# Side-chain choices in a minibinder against 16SrIII single-stranded DNA-binding protein

Target, the single-stranded DNA-binding protein from 16SrIII: MINKVILVGRITKDPELYFINGNIPLVRFILAVNRNFINNEGDKEADFIRCVVWNKIAENLFKYVVKGSLIGVEGRIKVNVIDKDKEEKKFITEVQCQSIQYLDFKKEK

Starting minibinder: MTEFERRFLEMVENGDYSDEELFNIYIEVKDEIFIELMKEGKEEEADAMVKEAKDFFNEYIRELHQ

Structure prediction before any mutation:
Amino acid sequence: MINKVILVGRITKDPELYFINGNIPLVRFILAVNRNFINNEGDKEADFIRCVVWNKIAENLFKYVVKGSLIGVEGRIKVNVIDKDKEEKKFITEVQCQSIQYLDFKKEK
Amino acid sequence: MTEFERRFLEMVENGDYSDEELFNIYIEVKDEIFIELMKEGKEEEADAMVKEAKDFFNEYIRELHQ
């Protein structure tokens, strides 16, 4: 079955690079994606999307983006189950990023 | 006690979690509160919460391994 996500948005915090299980690089981040309409209070609303990226893509994202950077995300939805105990389940939806497009050319280097 | 500390401790107090599992819980609780605050337009408060959560978690892990 089809599972594809395509988003454009701004990273909400400076990325942090983590290394898991034998030095596998990882970045987890929240992407702010603006909606195309204004709410009842006259403000534009945003969706805040959990994203995860691994390996070379994670290292590149950490290297090139900062808080507020505009990026394109292509990936897939994964639903994780976090179980505090066997009687209660929590479902966390995230985008597993497969490619990143850097859309903000104002970043200092 | 901060909101992060309260939620984090509630999730871990009766469990036997590996460091990896504790890290995942830290991330999940932090992200949940961050999203709640950002939806309310409280970006400065969300940024402060993230810093406080990171400091608390690092100290929690340090004390756990004494």
């Amino acid at each position: 079955m089809i599972n594809k996500v395509i988003l454009v948005g701004r990273i909400t915090k400076d990325p942090e690079l983590y290394f898991i299980n034998g030095n596998i690089p990882l970045v987890r981040f929240i992407l702010a994606v603006n909606r195309n309409f204004i709410n009842n209070e006259g403000d534009k609303e945003a969706d805040f999307i959990r994203c995860v990226v691994w390996n070379k893509i994670a290292e590149n994202l950490f290297k090139y983006v900062v808080k507020g950077s505009l990026i394109g995300v292509e990936g897939r939805i994964k639903v994780n189950v976090i179980d505090k105990d066997k009687e209660e389940k929590k479902f966390i939806t995230e985008v597993q990023c497969q490619s990143i497009q850097y859309l903000d050319f104002k970043k200092e280097k | 006690m901060t909101e992060f500390e309260r939620r984090f401790l509630e999730m871990v107090e009766n469990g036997d979690y590996s460091d990896e599992e504790l890290f995942n819980i830290y991330i999940e609780v932090k992200d949940e509160i961050f999203i709640e605050l950002m939806k309310e337009g409280k970006e400065e408060e969300a940024d402060a919460m993230v810093k406080e959560a990171k400091d608390f978690f690092n100290e929690y892990i340090r004390e756990l391994h004494q």

All the structures and binding outcomes here came from computation, and none was measured experimentally.

## The target's charged residues and loops

The Asp47Glu substitution seemed to hurt predicted binding. On the binder's third helix, either acid formed a salt bridge with target Lys67. Elsewhere, binder Ile27 picked up target Tyr18 while binder Phe34 lost target Lys13, so the longer side chain may have nudged the binder into a poorer fit. The starting design remained the template, the best design so far and the basis for the next trial.

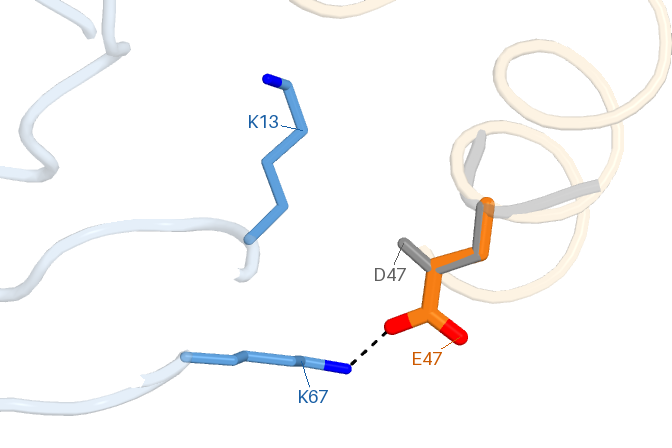
Asp47Glu near target Lys13 and Lys67, with the old side chain gray, the new one orange and target residues blue. Throughout, dashed lines are the polar contacts of just the one model drawn; the text follows the consensus of the predictions, so the two can differ.

For predicted binding, Glu20Leu was about neutral. This helix 2 glutamate had only grazed target Ile20 and Asn21, whereas leucine settled against Ile20. The hydrophobic pairing brought no clear benefit and was not kept.

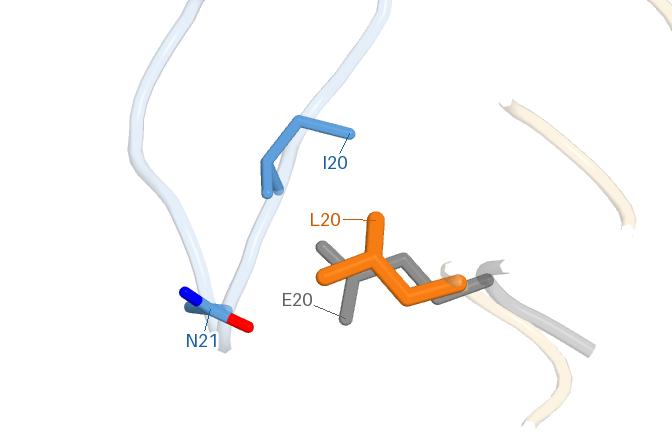
Glu20Leu beside target Ile20 and Asn21.

The Ile27Asp variant was modelled as neither stronger nor weaker than the template. Isoleucine, also on helix 2, had hardly reached target Arg28, while aspartate formed salt bridges with target Arg28 and Arg50. Binder Asn24 gained a hydrogen bond to that same Arg28, but binder Ile35 lost its packing on target Arg50. That loss and the cost of stripping water from a charge may have cancelled the gains. Ile27 stayed.

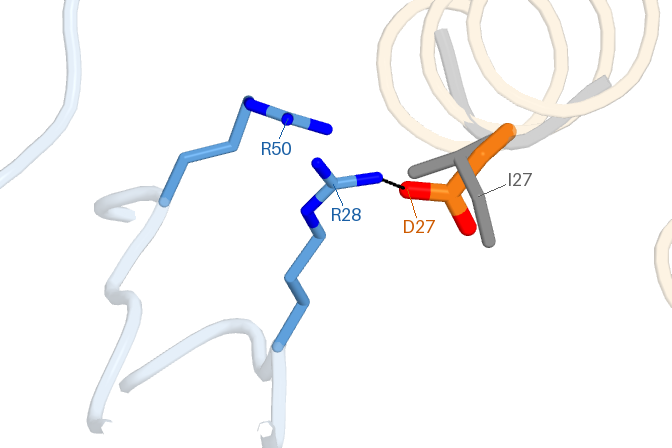
Ile27Asp with target Arg28 and Arg50.

Per the model, binding after Glu43Arg moved sharply downward. The helix 3 glutamate had paired with target Lys67, and arginine presumably turned attraction into repulsion. The variant could not be placed reliably on the target, so its contacts were unknown, and it was discarded.

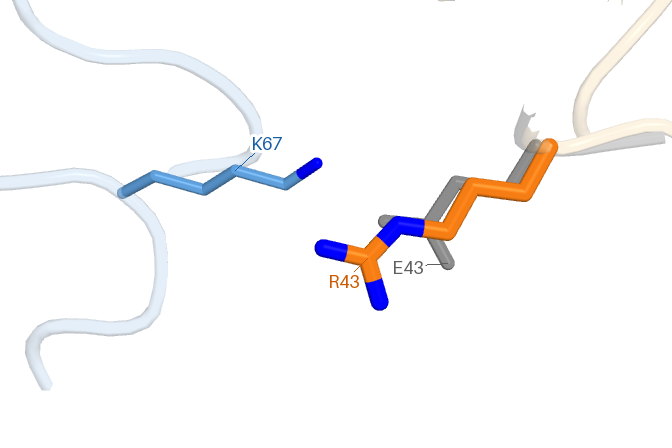
Glu43Arg laid onto the template's pose, near target Lys67.

After Met11Tyr, the predicted affinity was about the same. Methionine on helix 1 had brushed target Ile82, and tyrosine lay against target Lys84 instead. A ring can pack along a lysine's carbon chain, but here that was not enough to change the template.

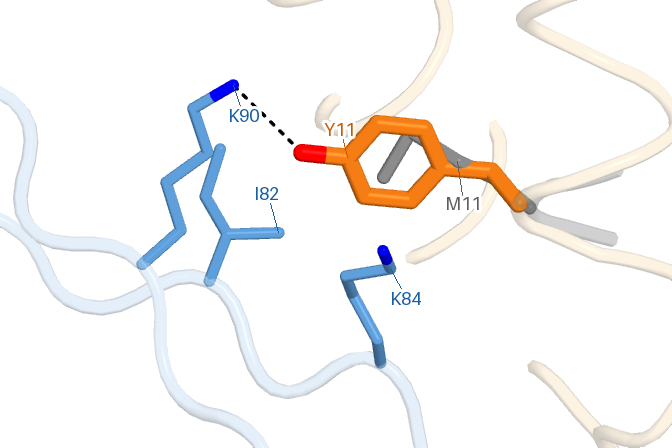
Met11Tyr with target Ile82, Lys84 and Lys90.

## The surface around target Thr12, Lys13 and Phe48

Under Met11Gln/Phe34His/Glu43Asp/Lys54Arg, computed affinity went down. Binder Gln11 had no consistent partner. On helix 2, His34 kept phenylalanine's packing on target Thr12, Lys13 and Ile30 and added a hydrogen bond to Thr12, which binder Met38 now touched too. On helix 3, Asp43 and Arg54 preserved the salt bridges to target Lys67 and Glu16, respectively. These contacts did not explain the decline, no single substitution could be blamed, and the set was dropped.

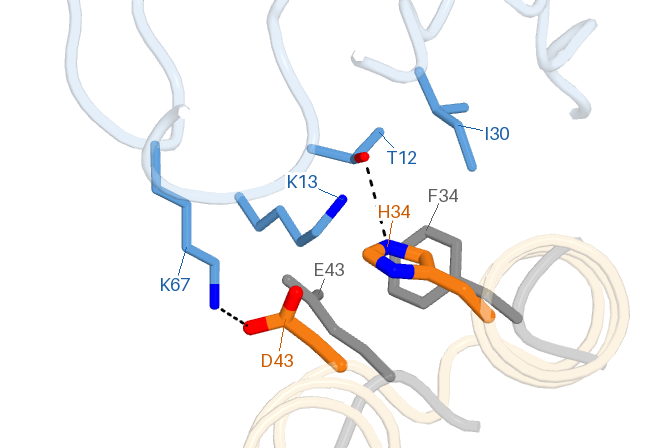
Phe34His and Glu43Asp with target Thr12, Lys13, Ile30 and Lys67.

The Met38Tyr change seemed to hurt predicted binding badly. Methionine on helix 2 had rested on target Phe48, and with tyrosine no dependable bound arrangement emerged. Perhaps a rigid ring could not fit where a flexible chain had. The template kept Met38.

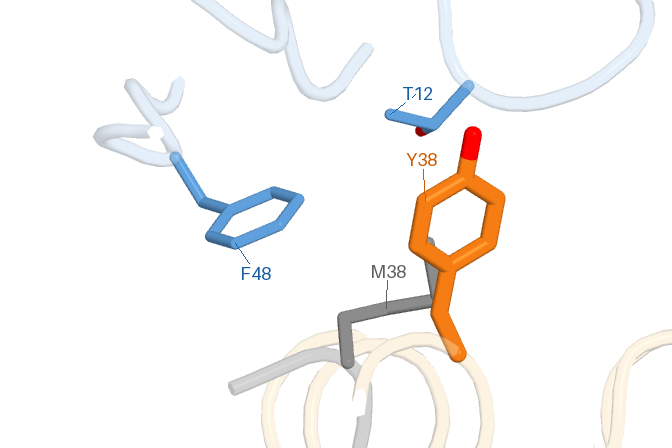
Met38Tyr near target Thr12 and Phe48.

For modelled binding, Val50Asp was beneficial. Valine on helix 3 had made no lasting contact, whereas aspartate packed against target Lys13 and formed a salt bridge with it. The new pair apparently outweighed both the nearby negative charge of target Glu16 and the loss of binder Phe34's contact with that lysine. This variant became the template.

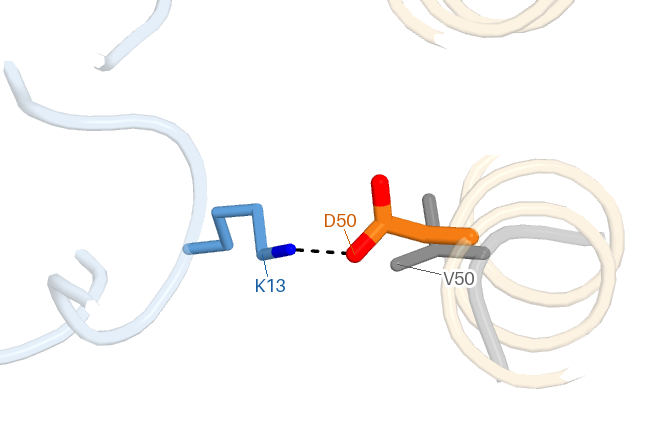
Val50Asp beside target Lys13.

## The strands carrying target Tyr18, Arg28, Ile82 and Lys90

The Tyr17Met/Ile25Tyr/Glu28Tyr/Met38Thr variant, built from the new template, was predicted to be the weaker binder. In the binder's loop, Met17 gave up tyrosine's packing on target Asp85. On helix 2, Tyr25 packed on target Ile82, and Thr38 still reached target Phe48. Binder Tyr28 lay against target Ile82, Lys90 and Ile92 but lacked glutamate's salt bridge to Lys90. The bridges from binder Glu32 to target Lys90 and binder Glu43 to target Lys67 also vanished. Lost charge pairing was a plausible cause, though the substitutions could not be separated. None was kept.

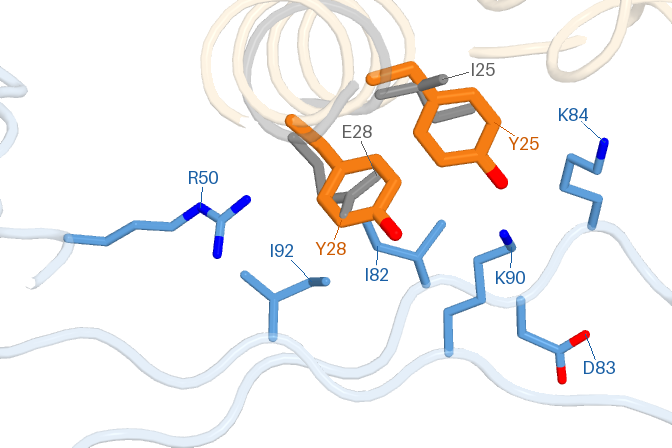
Glu28Tyr and Ile25Tyr among target residues including Ile82, Lys90 and Ile92.

Per the model, Asp16Tyr/Asn24Gln/Ile27Tyr/Lys54His moved binding downward. Helix 2 gained contacts: Gln24 packed on target Ile82, and Tyr27 lay against target Tyr18 and Arg28, hydrogen bonding to the former. However, binder loop residue 16 lost a backbone hydrogen bond to target Asp85, and binder His54, probably mostly uncharged, lost lysine's salt bridge to target Glu16. The losses may have dominated, and the template stood.

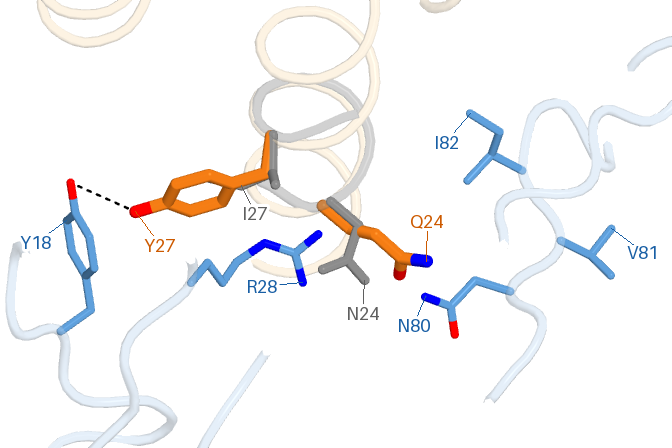
Ile27Tyr and Asn24Gln near target Tyr18, Arg28 and Ile82.

After Glu28Ala, the expected affinity was higher. The glutamate had packed on target Ile82 and Ile92 and bridged to Lys90, while alanine kept only the Ile92 contact. The contacts alone did not account for the gain. One reading is that a small nonpolar residue suited these isoleucines better than a long charged one, which would also fit the earlier decline of the set containing bulky Tyr28. Ala28 entered the template.

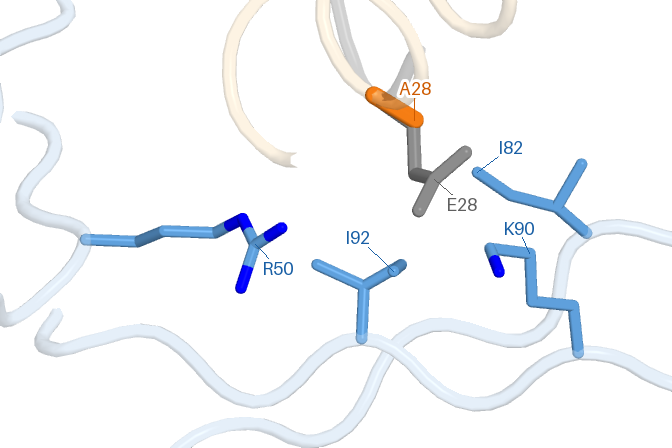
Glu28Ala with target Arg50, Ile82, Lys90 and Ile92.

Under Met11Phe/Ile27Phe/Glu32Asp/Lys39Asn, predicted affinity went up. Binder Met11 had by now been touching target Lys90, and phenylalanine extended that packing to target Ile82 and Lys84. Along helix 2, Phe27 added target Tyr18 to the existing Arg28 contact, Asp32 bridged to target Arg50 as well as Lys90, and Asn39 stayed on target Phe48 as lysine had. Broader aromatic packing and the added charge pair could each have helped, but neither was isolated. All four substitutions were carried forward.

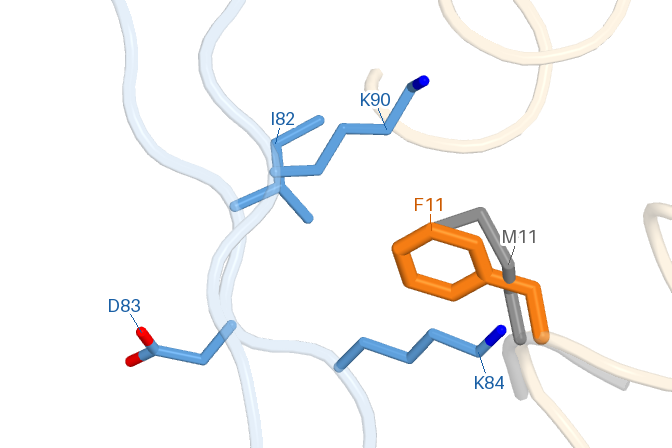
Met11Phe with target Ile82, Asp83, Lys84 and Lys90.

The Asn24Leu change seemed to hurt binding in the model. Asparagine on helix 2 had only skimmed target Arg28 and Ile82. Leucine packed on target Asn80, Ile82 and Ile92, and binder Tyr17 also gained Ile82, but binder Asp32 lost its salt bridge to target Lys90. The extra packing may have come at the expense of that pair, and Asn24 was retained.

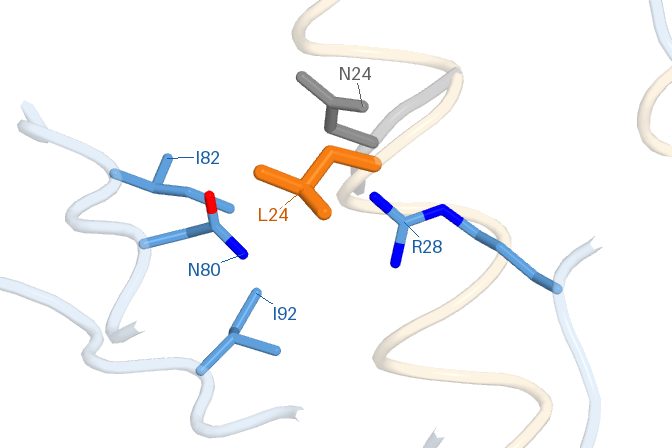
Asn24Leu with target Arg28, Asn80, Ile82 and Ile92.

## Helix 2 near target Ile30 and Phe48

For predicted binding, Glu10Lys/Ile25Leu/Phe34Ile/Ile35Lys was severely detrimental. In the template, Glu10 had been just within reach of target Lys84, and Ile25 had packed on target Ile82. Binder Phe34 had covered target Thr12 and Ile30, and binder Ile35 had sat on target Ile30, Phe48 and Arg50. The variant gave no trustworthy pose and was dropped. Lys35 was a natural suspect, bringing positive charge to a hydrophobic patch beside an arginine, but it was never tested alone.

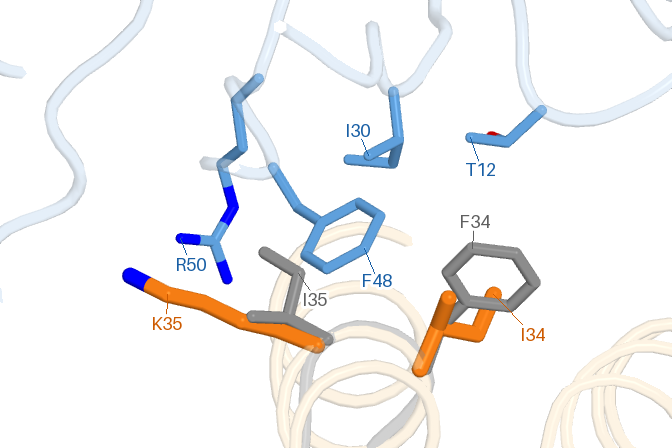
Ile35Lys and Phe34Ile laid onto the template's pose, with target Thr12, Ile30, Phe48 and Arg50.

The Ile33Leu variant was computed to bind about as well as the template. Neither side chain made a persistent target contact, so exchanging these similar residues probably changed little at the interface. Ile33 stayed.

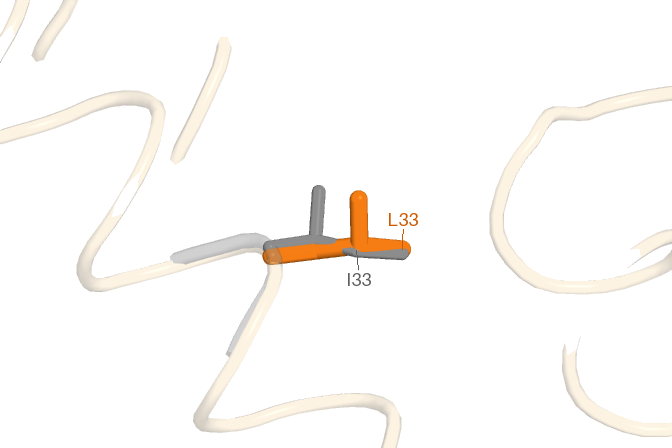
Ile33Leu, with no target residue close enough to draw.

Per the model, binding after Met38Phe moved steeply downward. The ring kept methionine's contact with target Phe48 and added target Thr12, but binder Phe34, one helical turn away, came off target Ile30. Together with Met38Tyr, this suggested that an aromatic ring crowded the site, with or without a hydroxyl. Methionine was retained.

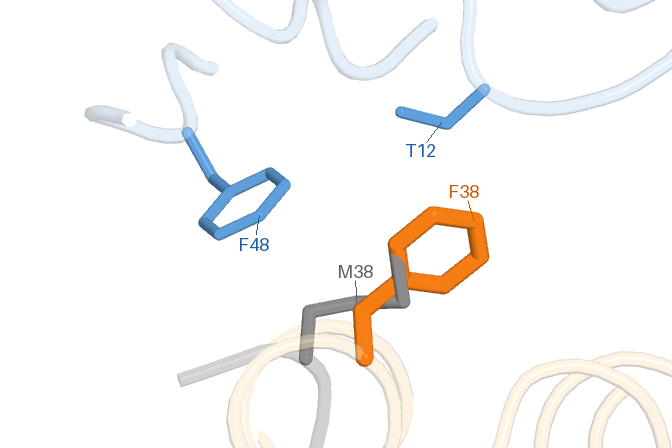
Met38Phe with target Thr12 and Phe48.

## The whole interface

The best design carried Met11Phe/Ile27Phe/Glu28Ala/Glu32Asp/Lys39Asn/Val50Asp. It was predicted to bind far better than the start, with a confidently modelled interface.

Its sequence: MTEFERRFLEFVENGDYSDEELFNIYFAVKDDIFIELMNEGKEEEADAMDKEAKDFFNEYIRELHQ

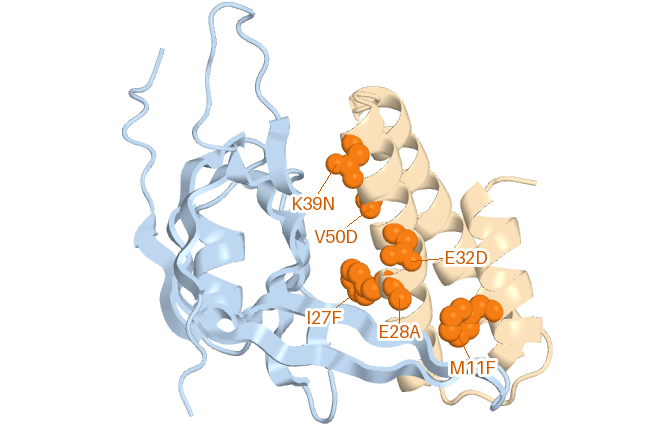
The final complex, with the target pale blue, the binder pale orange and side chains that differ from the start as orange spheres.

The predictions favored a largely hydrophobic face on helix 2, with Phe34, Ile35 and flexible Met38 covering target Thr12, Ile30 and Phe48. They preferred a small alanine at binder position 28, which ended up against target Lys90 and Ile92. Binder Phe23 and Phe27 met target Tyr18, while binder Phe11 and Ile25 met target Ile82, although the two new phenylalanines were supported only as part of a group.

Around that packing, the predictions favored complementary charges: binder Glu43 and Asp47 for target Lys67, binder Asp50 for target Lys13, binder Asp32 for target Arg50 and Lys90, and binder Lys54 for target Glu16. On the binder, they argued against aromatic rings at 38, arginine at 43, the longer acid at 47, leucine at 24 and, less certainly, a positive charge at 35. Added contacts often brought no predicted gain when an existing interaction was lost alongside them.